The binder, an antibody Fv, covers a patch made of an extended loop near the target's N terminus, one face of a helix, and a pair of strands joined by a turn. The target is a HalOD1 output domain-containing protein from Haloarcula, possibly just one domain of it.

Target sequence: MTTSSGGSEGFRVGAGESPGDAVLRCVAAEKGCEVLDLAPLQDTIDVHALDQLFEAPGVEALEFSYEGFDVSVEPDRIYLTEQQ

Starting Fv: VH: EVKLHQSGAELVNPGASVKISCKAPGYTDNINWIEWVKQRPGHGLEWIGEINPVKGETNYNEKFKDKATFTADTSSNTAYMQLSSLTSDDSAVYYCAKDSTTYWGQGTTVTVSS VL: DIELTQSPSSMYASLGERVTITCKASQDIVNPINWFQQKPGKSPKTLIYHTGTLQDGVPSRFSGSGSGQDYSLIISSLEFEDMGIYYCLQGSNYPPTFGGGTKLELK

Folding the sequences together gives this model.
Amino acid sequence: MTTSSGGSEGFRVGAGESPGDAVLRCVAAEKGCEVLDLAPLQDTIDVHALDQLFEAPGVEALEFSYEGFDVSVEPDRIYLTEQQ
Amino acid sequence: EVKLHQSGAELVNPGASVKISCKAPGYTDNINWIEWVKQRPGHGLEWIGEINPVKGETNYNEKFKDKATFTADTSSNTAYMQLSSLTSDDSAVYYCAKDSTTYWGQGTTVTVSS
Amino acid sequence: DIELTQSPSSMYASLGERVTITCKASQDIVNPINWFQQKPGKSPKTLIYHTGTLQDGVPSRFSGSGSGQDYSLIISSLEFEDMGIYYCLQGSNYPPTFGGGTKLELK
């Protein structure tokens, strides 16, 4: 089974995995590269702030553009949609 | 401690269907997805899929997409898995789980008579 | 699918012994292996998540480590209550997959 970009399945956030780390992992997997090959996520969004935001139970989603994707971060899922 | 409560053991005939429930009290936890896992004695564990009761979304392991159907009732905090067209290969203990398979229900044994 | 191969499939160990259980992935895993214990007739209990972080309430004699394809669960000094079956799990790549288990028995 392969994970599709922008599909309804999305990517799982692992137990105890920070949202920032999950974004990096998912984008690297979708592009077929290593995390070190990606632009620093910090240049796009404050990674500490992203991680802190999702510690609260009321956050539904946060969306931003990164590495050619529209990224949607939810408490336990990440969705990637390729930008056109 | 998070507790998931599953329905009791089932003894069923080949070709029948069975529906297993998983009650997830305390939706005040940040729980969006309820997952299902199959364990056969001596055959290990297999992830069947998951349902988000609030969003109404499901994800199925391709291996189980024609075997399992997930539903949920948010008013009772209960998720369901229906298994169809039962064969002896479906005899197993079935678990519900949450938080990326971190918290587990007590299991429901399904026995398909031969 | 990512295959997880656990070693050994079963073992005997004495009280106080250091026990090491390994889990090898069929490809590099960027993110975490979870470890859980299952006792006969009981549901699984998560011990370690994110490769090396102990779940609350789990004794400090348990630890985990690893990267890439190679991961380990270590029990520094075996106690009687540690008997059971141990599984590794990768849950971040679809579908989540489990190791085949390691049965730990008292010598």
């Amino acid at each position: 089974m392969t994970t599709s970009s922008g599909g309804s399945e999305g990517f799982r956030v692992g137990a105890g995995e920070s949202p920032g780390d999950a974004v990096l992992r998912c984008v690297a997997a979708e592009k077929g590269c290593e995390v070190l090959d990606l632009a620093p996520l910090q240049d796009t969004i404050d990674v500490h702030a992203l991680d802190q935001l999702f510690e609260a139970p009321g956050v539904e989603a946060l969306e931003f553009s990164y590495e050619g994707f529209d990224v949607s971060v939810e408490p336990d899922r990440i969705y990637l949609t390729e930008q056109q | 401690e998070v507790k998931l409560h599953q329905s009791g053991a089932e003894l069923v005939n080949p070709g029948a269907s069975v529906k297993i429930s998983c009650k997830a009290p305390g939706y005040t936890d940040n729980i969006n997805w309820i997952e299902w896992v199959k364990q056969r004695p001596g055959h290990g564990l297999e992830w069947i899929g998951e349902i988000n009761p609030v969003k109404g979304e499901t994800n199925y392991n391709e291996k189980f997409k024609d075997k399992a159907t997930f539903t949920a009732d948010t008013s009772s905090n209960t998720a369901y898995m229906q298994l169809s067209s039962l064969t002896s290969d479906d005899s197993a203990v079935y678990y519900c789980a949450k938080d990326s398979t971190t918290y587990w229900g007590q299991g429901t044994t399904v026995t398909v008579s031969s | 699918d990512i295959e997880l191969t656990q070693s050994p499939s079963s073992m005997y160990a004495s009280l106080g012994e250091r026990v090491t259980i390994t889990c090898k992935a069929s490809q590099d895993i960027v993110n975490p292996i979870n470890w859980f214990q299952q006792k006969p007739g009981k549901s699984p209990k998560t011990l370690i998540y994110h490769t090396g972080t102990l779940q609350d309430g789990v004794p400090s004699r348990f630890s985990g480590s690893g990267s890439g394809q190679d991961y380990s669960l270590i029990i520094s000094s075996l106690e009687f209550e540690d008997m059971g079956i141990y599984y590794c799990l990768q849950g971040s790549n679809y579908p989540p997959t489990f190791g085949g288990g390691t049965k730990l028995e008292l010598k």

Numbering runs sequentially along each chain rather than by an antibody scheme. Binder residues are labeled heavy or light, and all others belong to the target. Nothing here is measured: every structure and every effect on binding is a model's prediction.

At the outset, heavy Glu35 and Glu50 form salt bridges with Arg12 in the extended loop. Heavy Glu50 also reaches Arg77 on a strand, while light CDR-L1 lies against Arg25 on the helix. Each mutant is built on the best design so far, the incumbent, and compared with it.

The first mutant is light Y49F/G91K. Light Tyr49, a framework residue, rests on Ala15 and Gly16, and the backbone of light Gly91 in CDR-L3 hydrogen-bonds to Arg12. The pair is disfavored by the calculation. No reliable pose emerges, so there are no new contacts to read. Lysine may crowd and repel Arg12, but the lost tyrosine hydroxyl could also matter.

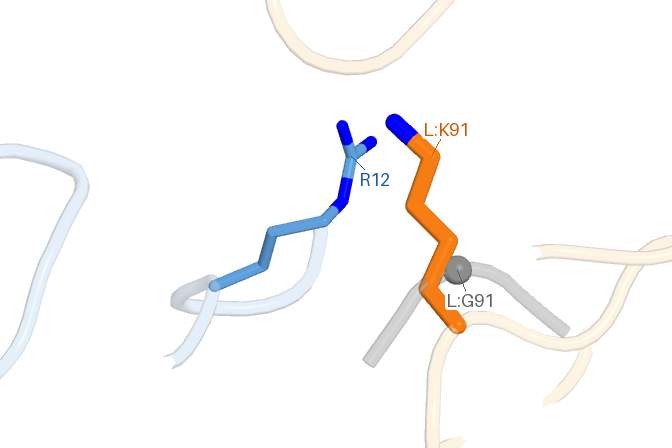
Light G91K near Arg12, overlaid on the earlier pose, with the old side chain gray, the new one orange and target residues blue. In every panel, a dashed line is a polar contact in that particular model; only those that persist from model to model count as bonds in the text.

Light P96G removes a CDR-L3 ring that lies against Arg12. This is computed to be unfavorable, and the model cannot place the binder with confidence. Proline probably supplies both a packing surface and a stiff backbone, and glycine offers neither.

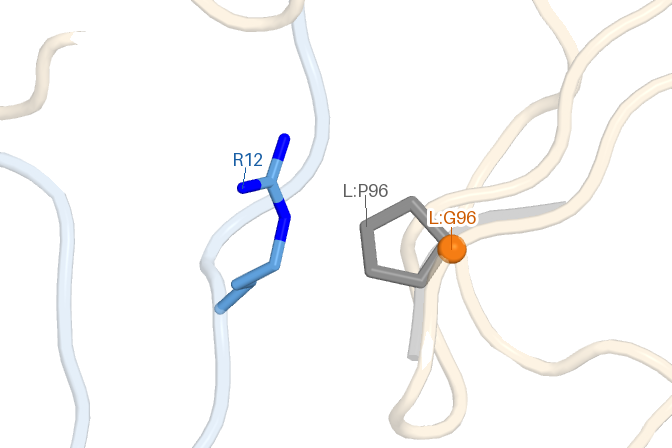
Light P96G beside Arg12, overlaid on the earlier pose.

Light V30A/P96F shrinks the CDR-L1 valine touching Arg25 and puts an aromatic ring in place of the proline on Arg12. The mutant comes out behind in the prediction, again with an uncertain pose. Either mutation could be responsible, though proline's particular shape may be hard to replace.

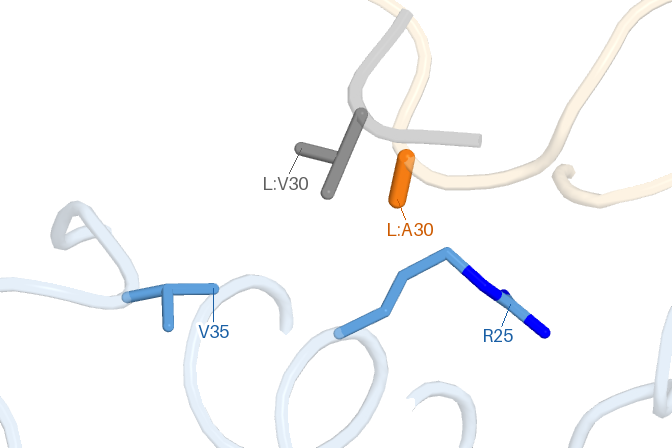
Light V30A with Arg25 and Val35, overlaid on the earlier pose.

Light N31K alters a CDR-L1 residue that only grazes Glu17 and Arg25. It is predicted to destabilize the complex. No dependable pose results, and the asparagine's faint contacts do not explain why.

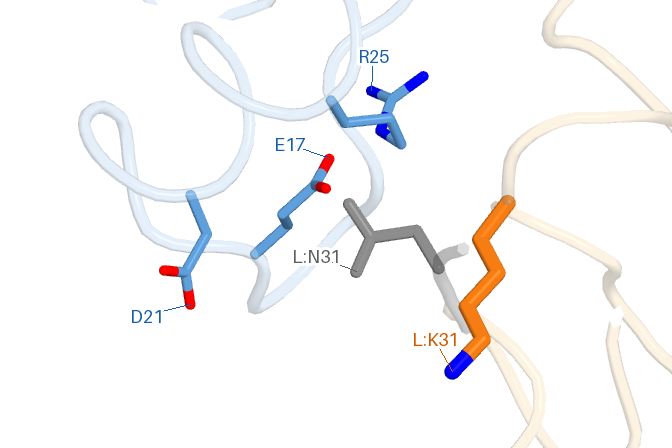
Light N31K with Glu17, Asp21 and Arg25.

In CDR-L3, light N93Y replaces an asparagine that has no lasting contact with the target. The calculation favors it, and it becomes the incumbent. The tyrosine lies against Arg25, plausibly because a flat ring suits arginine's broad side chain. Elsewhere, heavy Glu57 gains a hydrogen bond to Tyr79 and light His50 reaches Gly16, while heavy Trp33 leaves Asp76.

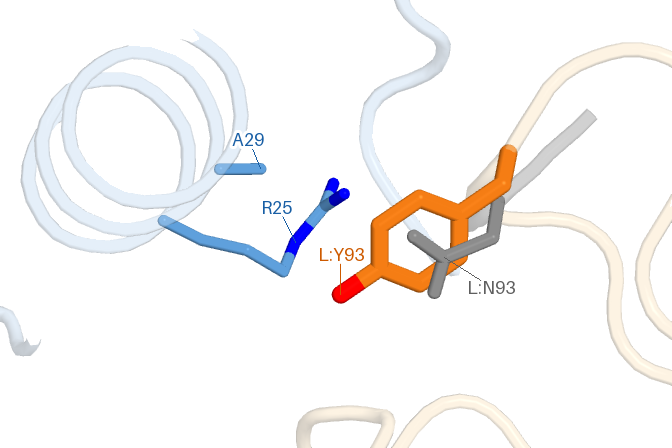
Light N93Y with Arg25 and Ala29.

Light V30R lengthens the valine that sits on Arg25. This mutant comes out ahead in the prediction and is carried forward. The arginine covers Arg25, Ala28 and Ala29 and hydrogen-bonds to the backbone of Cys33. Its reach seems to outweigh the nearby like charge, with the stem lying along the helix and the tip finding a polar partner beyond it. Light Tyr93 now also meets Phe11, though the bond from heavy Glu57 to Tyr79 disappears.

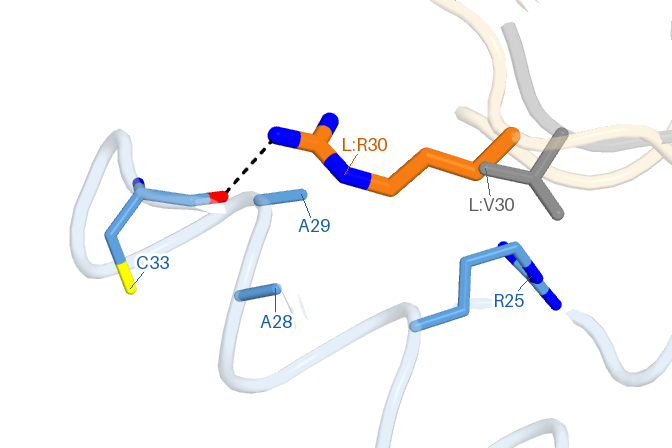
Light V30R with Arg25, Ala28, Ala29 and Cys33.

Heavy S100V comes with light N34Y. The CDR-H3 serine hydrogen-bonds to the backbone of Val13, and the CDR-L1 asparagine just brushes Ala15. Together they are computed to be unfavorable. Both new side chains press on Arg12 and the pose shifts, costing heavy Thr101 its bond to Arg12 and light Arg30 its contact with Arg25. Added bulk and the missing serine hydroxyl are both plausible causes.

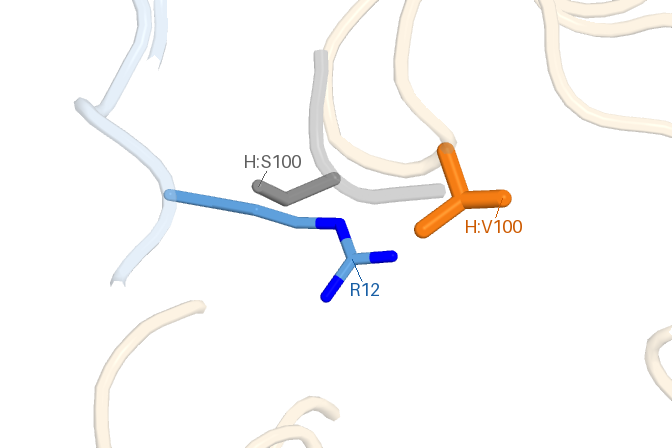
Heavy S100V near Arg12, with the old binder overlaid on the new pose.

Heavy N32K puts a positive charge at a CDR-H1 position with no regular target partner. The prediction is essentially unchanged, so the incumbent stays. The lysine does form a salt bridge with Asp76, but the cost of shedding water and fixing a flexible side chain may cancel the benefit.

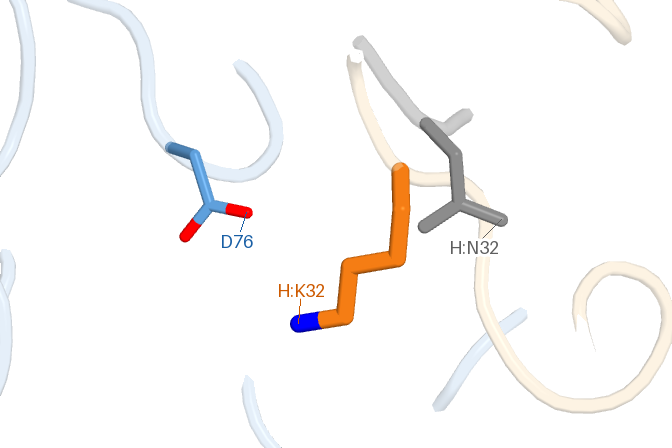
Heavy N32K with Asp76.

Heavy S100L with light Y49S changes the serine bonded to Val13 and the tyrosine covering Ala15 and Gly16. The calculation strongly disfavors this mutant. The leucine leans on Arg12 in place of the backbone bond, and light Ser49 makes no sustained contact. Light Arg30 trades Ala29 for a salt bridge with Glu34. Both mutations likely loosen the hold on the extended loop, though their shares cannot be separated.

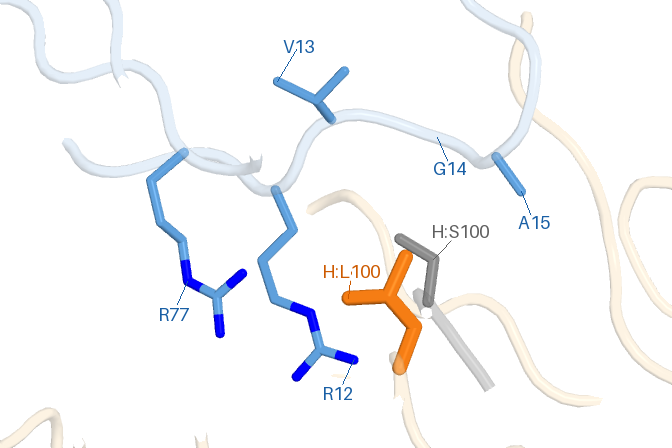
Heavy S100L with Arg12, Val13, Gly14, Ala15 and Arg77.

Heavy E35S/K55N neutralizes the CDR-H1 glutamate paired with Arg12 and the CDR-H2 lysine paired with Glu74. The combination is predicted to destabilize the complex. The serine hardly reaches Arg12, the asparagine finds no partner, and heavy Thr101 loses its bond to Arg12. New links from heavy Glu57 to Tyr79 and light Arg30 to Glu34 apparently cannot replace the lost charge pairs.

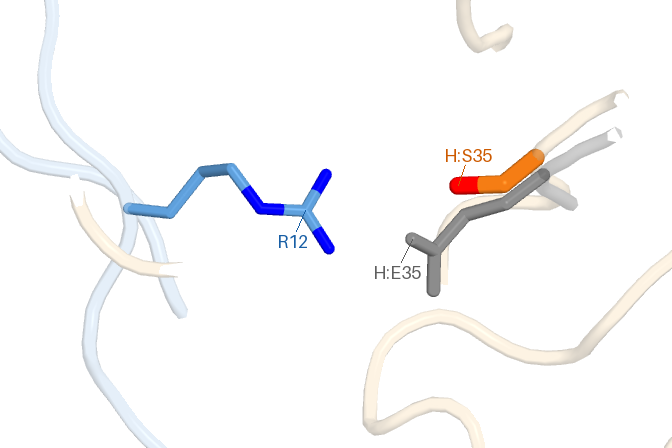
Heavy E35S with Arg12.

Next is heavy T101G with light I29F/P96A. Heavy Thr101 hydrogen-bonds to Arg12, light Pro96 rests against it, and light Ile29 skims Arg25. The mutant falls far behind in the prediction and yields no trustworthy pose. Stripping support from around Arg12 is a likely cause, although the phenylalanine could also distort CDR-L1.

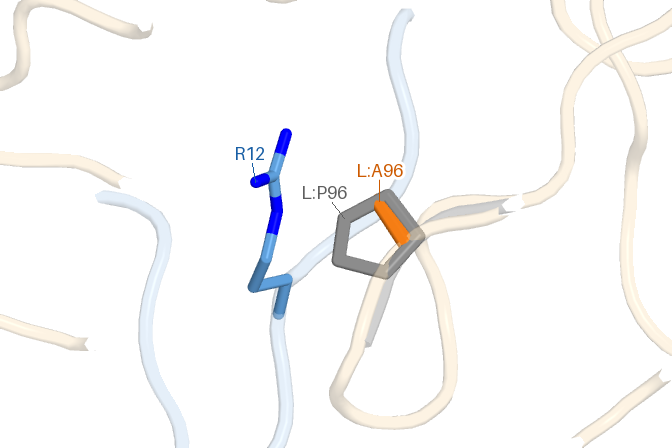
Light P96A beside Arg12, overlaid on the earlier pose.

Heavy I31R with light P32L replaces a CDR-H1 isoleucine on Pro75 and a CDR-L1 proline on Arg25. The pair is computed to be favorable and becomes the incumbent. The arginine hydrogen-bonds to the backbone of Pro75 and lies against Asp76, while the leucine touches Gly14. Heavy Asn30 and Trp33 also engage the Pro75 and Asp76 turn, as light Gly91 and Ser92 give up backbone bonds to Arg12. A closer fit to this acidic turn may explain the gain, but neither mutation is tested alone.

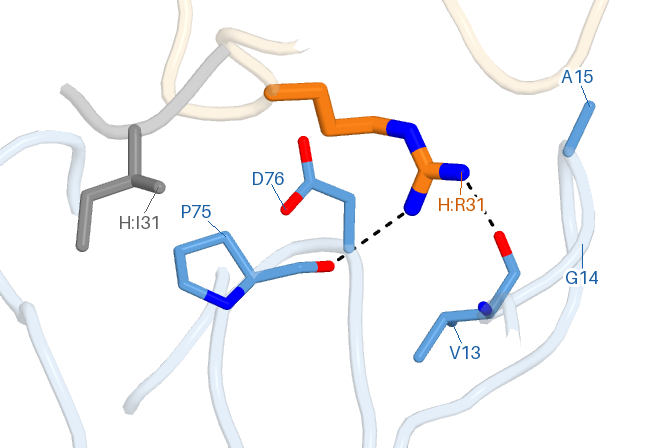
Heavy I31R with Val13, Gly14, Ala15, Pro75 and Asp76, the old binder overlaid on the new pose.

Heavy T101F comes with light S92Q. By now the threonine only grazes Arg12, and the CDR-L3 serine has just a faint touch on Phe11 and Arg25. This mutant is predicted to stabilize the complex, and both mutations are kept. The phenylalanine packs against Arg12 and the glutamine hydrogen-bonds to Arg25, so each seems to close a gap beside an arginine. Heavy Glu35 adds a salt bridge to Arg77 and light Leu32 moves from Gly14 to Arg25, although heavy Trp33 loses its hydrogen bond to Asp76.

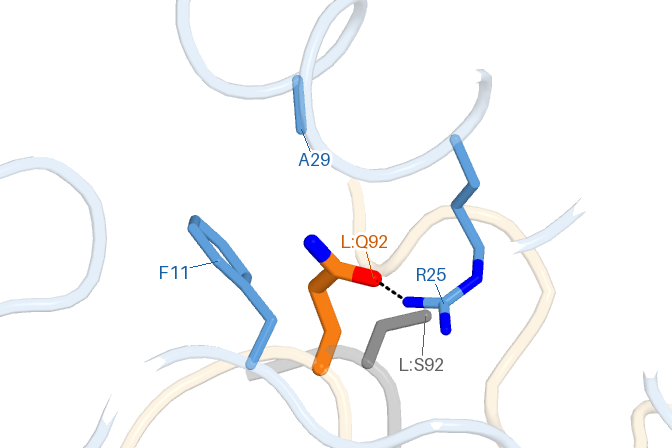
Light S92Q with Phe11, Arg25 and Ala29.

Light R30I swaps out the arginine that spans Arg25, Ala28 and Ala29 and bonds to Cys33. It is heavily disfavored by the calculation. Isoleucine keeps Arg25 and Ala29 but misses Ala28 and the backbone bond. As with the original valine, a short branched side chain appears to lack the reach and polar tip this site rewards.

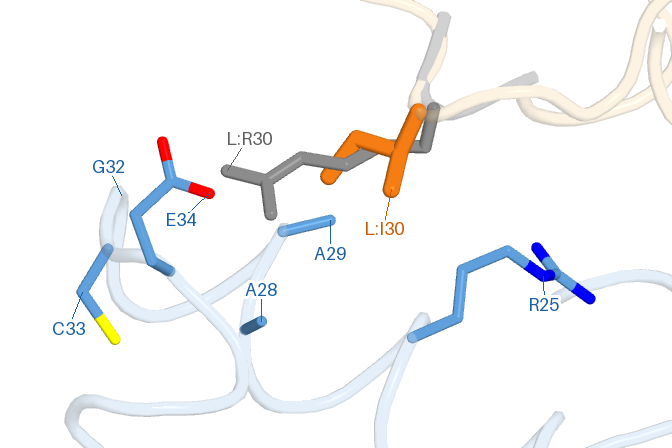
Light R30I with Arg25, Ala28, Ala29 and Cys33.

In CDR-H2, heavy E50R/E57M changes the glutamate bridging Arg12 and Arg77 and another that scarcely meets Tyr79. The result is computed to be very unfavorable. The new arginine pairs with Asp76 but sits close to the positive charges of Arg12 and Arg77, while the methionine only brushes Glu74 and Arg77. The salt bridges from heavy Glu35 to Arg77 and heavy Lys55 to Glu74 also break. Charge reversal is the likelier culprit, though it is not isolated.

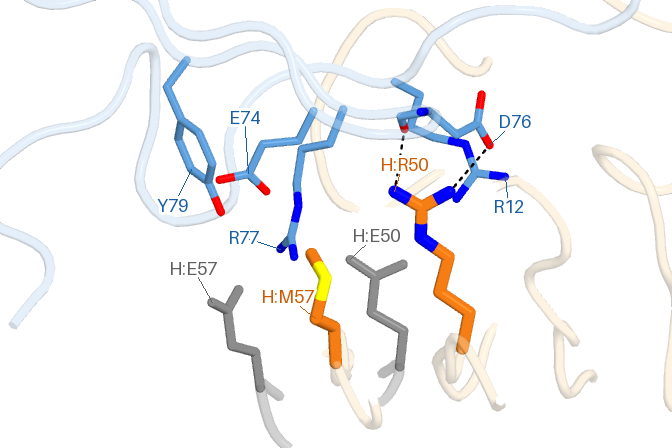
Heavy E50R/E57M with Arg12, Glu74, Asp76, Arg77 and Tyr79.

Light Q92M replaces the glutamine hydrogen-bonded to Arg25. It comes out level in the prediction and is not adopted. Methionine nestles against Phe11 and Arg25, apparently an even exchange of a polar bond for nonpolar contact.

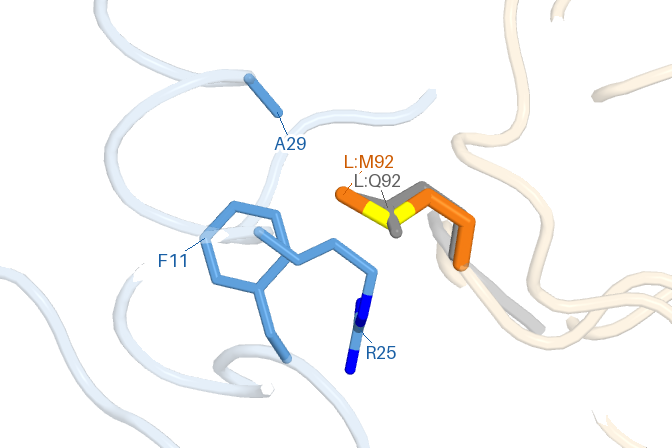
Light Q92M with Phe11, Arg25 and Ala29.

Heavy D29S/T102V is then combined with light Q92M. Heavy Asp29 in CDR-H1 has no stable contact, heavy Thr102 in CDR-H3 skims Ala15, and light Gln92 bonds to Arg25. The calculation favors the trio, which becomes the incumbent. The methionine packs as before, the serine and valine add no direct contact, and heavy Asn30 gains a bond to the backbone of Ala56. Since Q92M alone is neutral, the heavy mutations probably contribute, perhaps by reshaping their loops or removing a negative charge near an acidic target.

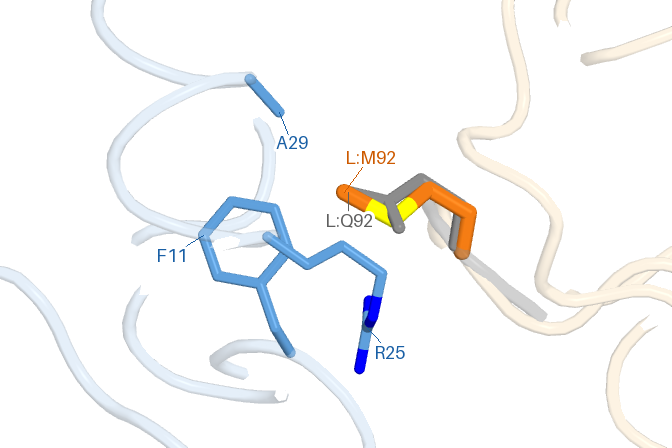
Light Q92M, in the combined mutant, with Phe11, Arg25 and Ala29.

Heavy F101T with light L32P restores two starting residues, replacing the phenylalanine on Arg12 and the leucine on Arg25. This is predicted to destabilize the complex greatly. The threonine hydrogen-bonds to Arg12 and the proline still touches Arg25, but the salt bridges from heavy Glu50 to Arg12 and heavy Glu35 to Arg77 are lost. One or both of the larger residues may help hold that charged network in register.

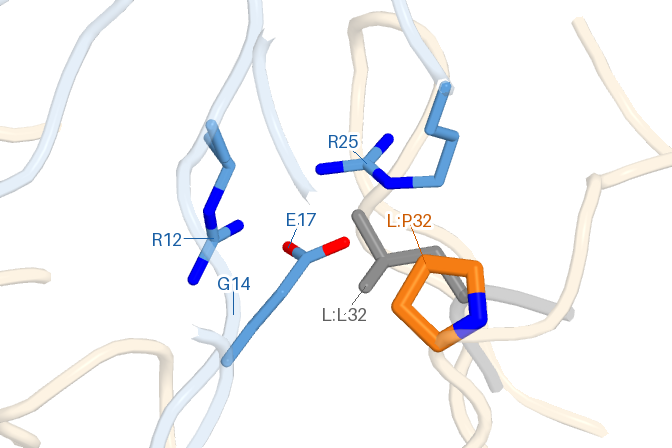
Light L32P with Arg12, Gly14, Glu17 and Arg25.

The best design overall carries heavy D29S/I31R/T101F/T102V and light V30R/P32L/S92M/N93Y. It comes out far ahead of the start in the prediction, with a confidently modeled interface.

Final Fv: VH: EVKLHQSGAELVNPGASVKISCKAPGYTSNRNWIEWVKQRPGHGLEWIGEINPVKGETNYNEKFKDKATFTADTSSNTAYMQLSSLTSDDSAVYYCAKDSFVYWGQGTTVTVSS VL: DIELTQSPSSMYASLGERVTITCKASQDIRNLINWFQQKPGKSPKTLIYHTGTLQDGVPSRFSGSGSGQDYSLIISSLEFEDMGIYYCLQGMYYPPTFGGGTKLELK

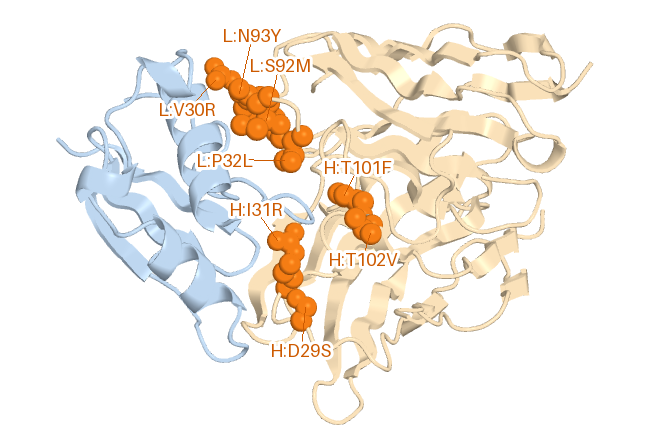
The final complex, with the target pale blue, the binder pale orange and side chains that differ from the start as orange spheres.

Against this target, the predictions favor a binder built around Arg12 and Arg77. Acidic residues at heavy 35 and 50 balance their charge, while heavy Phe101, light Tyr94 and light Pro96 enclose Arg12. A small hydrogen-bonding residue at heavy 100 suits the Val13 backbone, and light Tyr49 covers Ala15.

On either side, they favor long side chains. Arginine at light 30 runs along the helix to the Cys33 backbone, and leucine at light 32, methionine or glutamine at light 92 and tyrosine at light 93 cover Arg25 and Phe11. At the turn and strands, the preferred design has heavy Arg31 on Pro75 and Asp76 and heavy Lys55 paired with Glu74.

Although several of these lessons rest on combined mutations, the predictions argue against positive charge facing Arg12, hydrophobic bulk at heavy 100, replacing light Pro96, lysine at light 31 and shortening light Arg30. An extra salt bridge at heavy 32 brings no predicted gain by itself.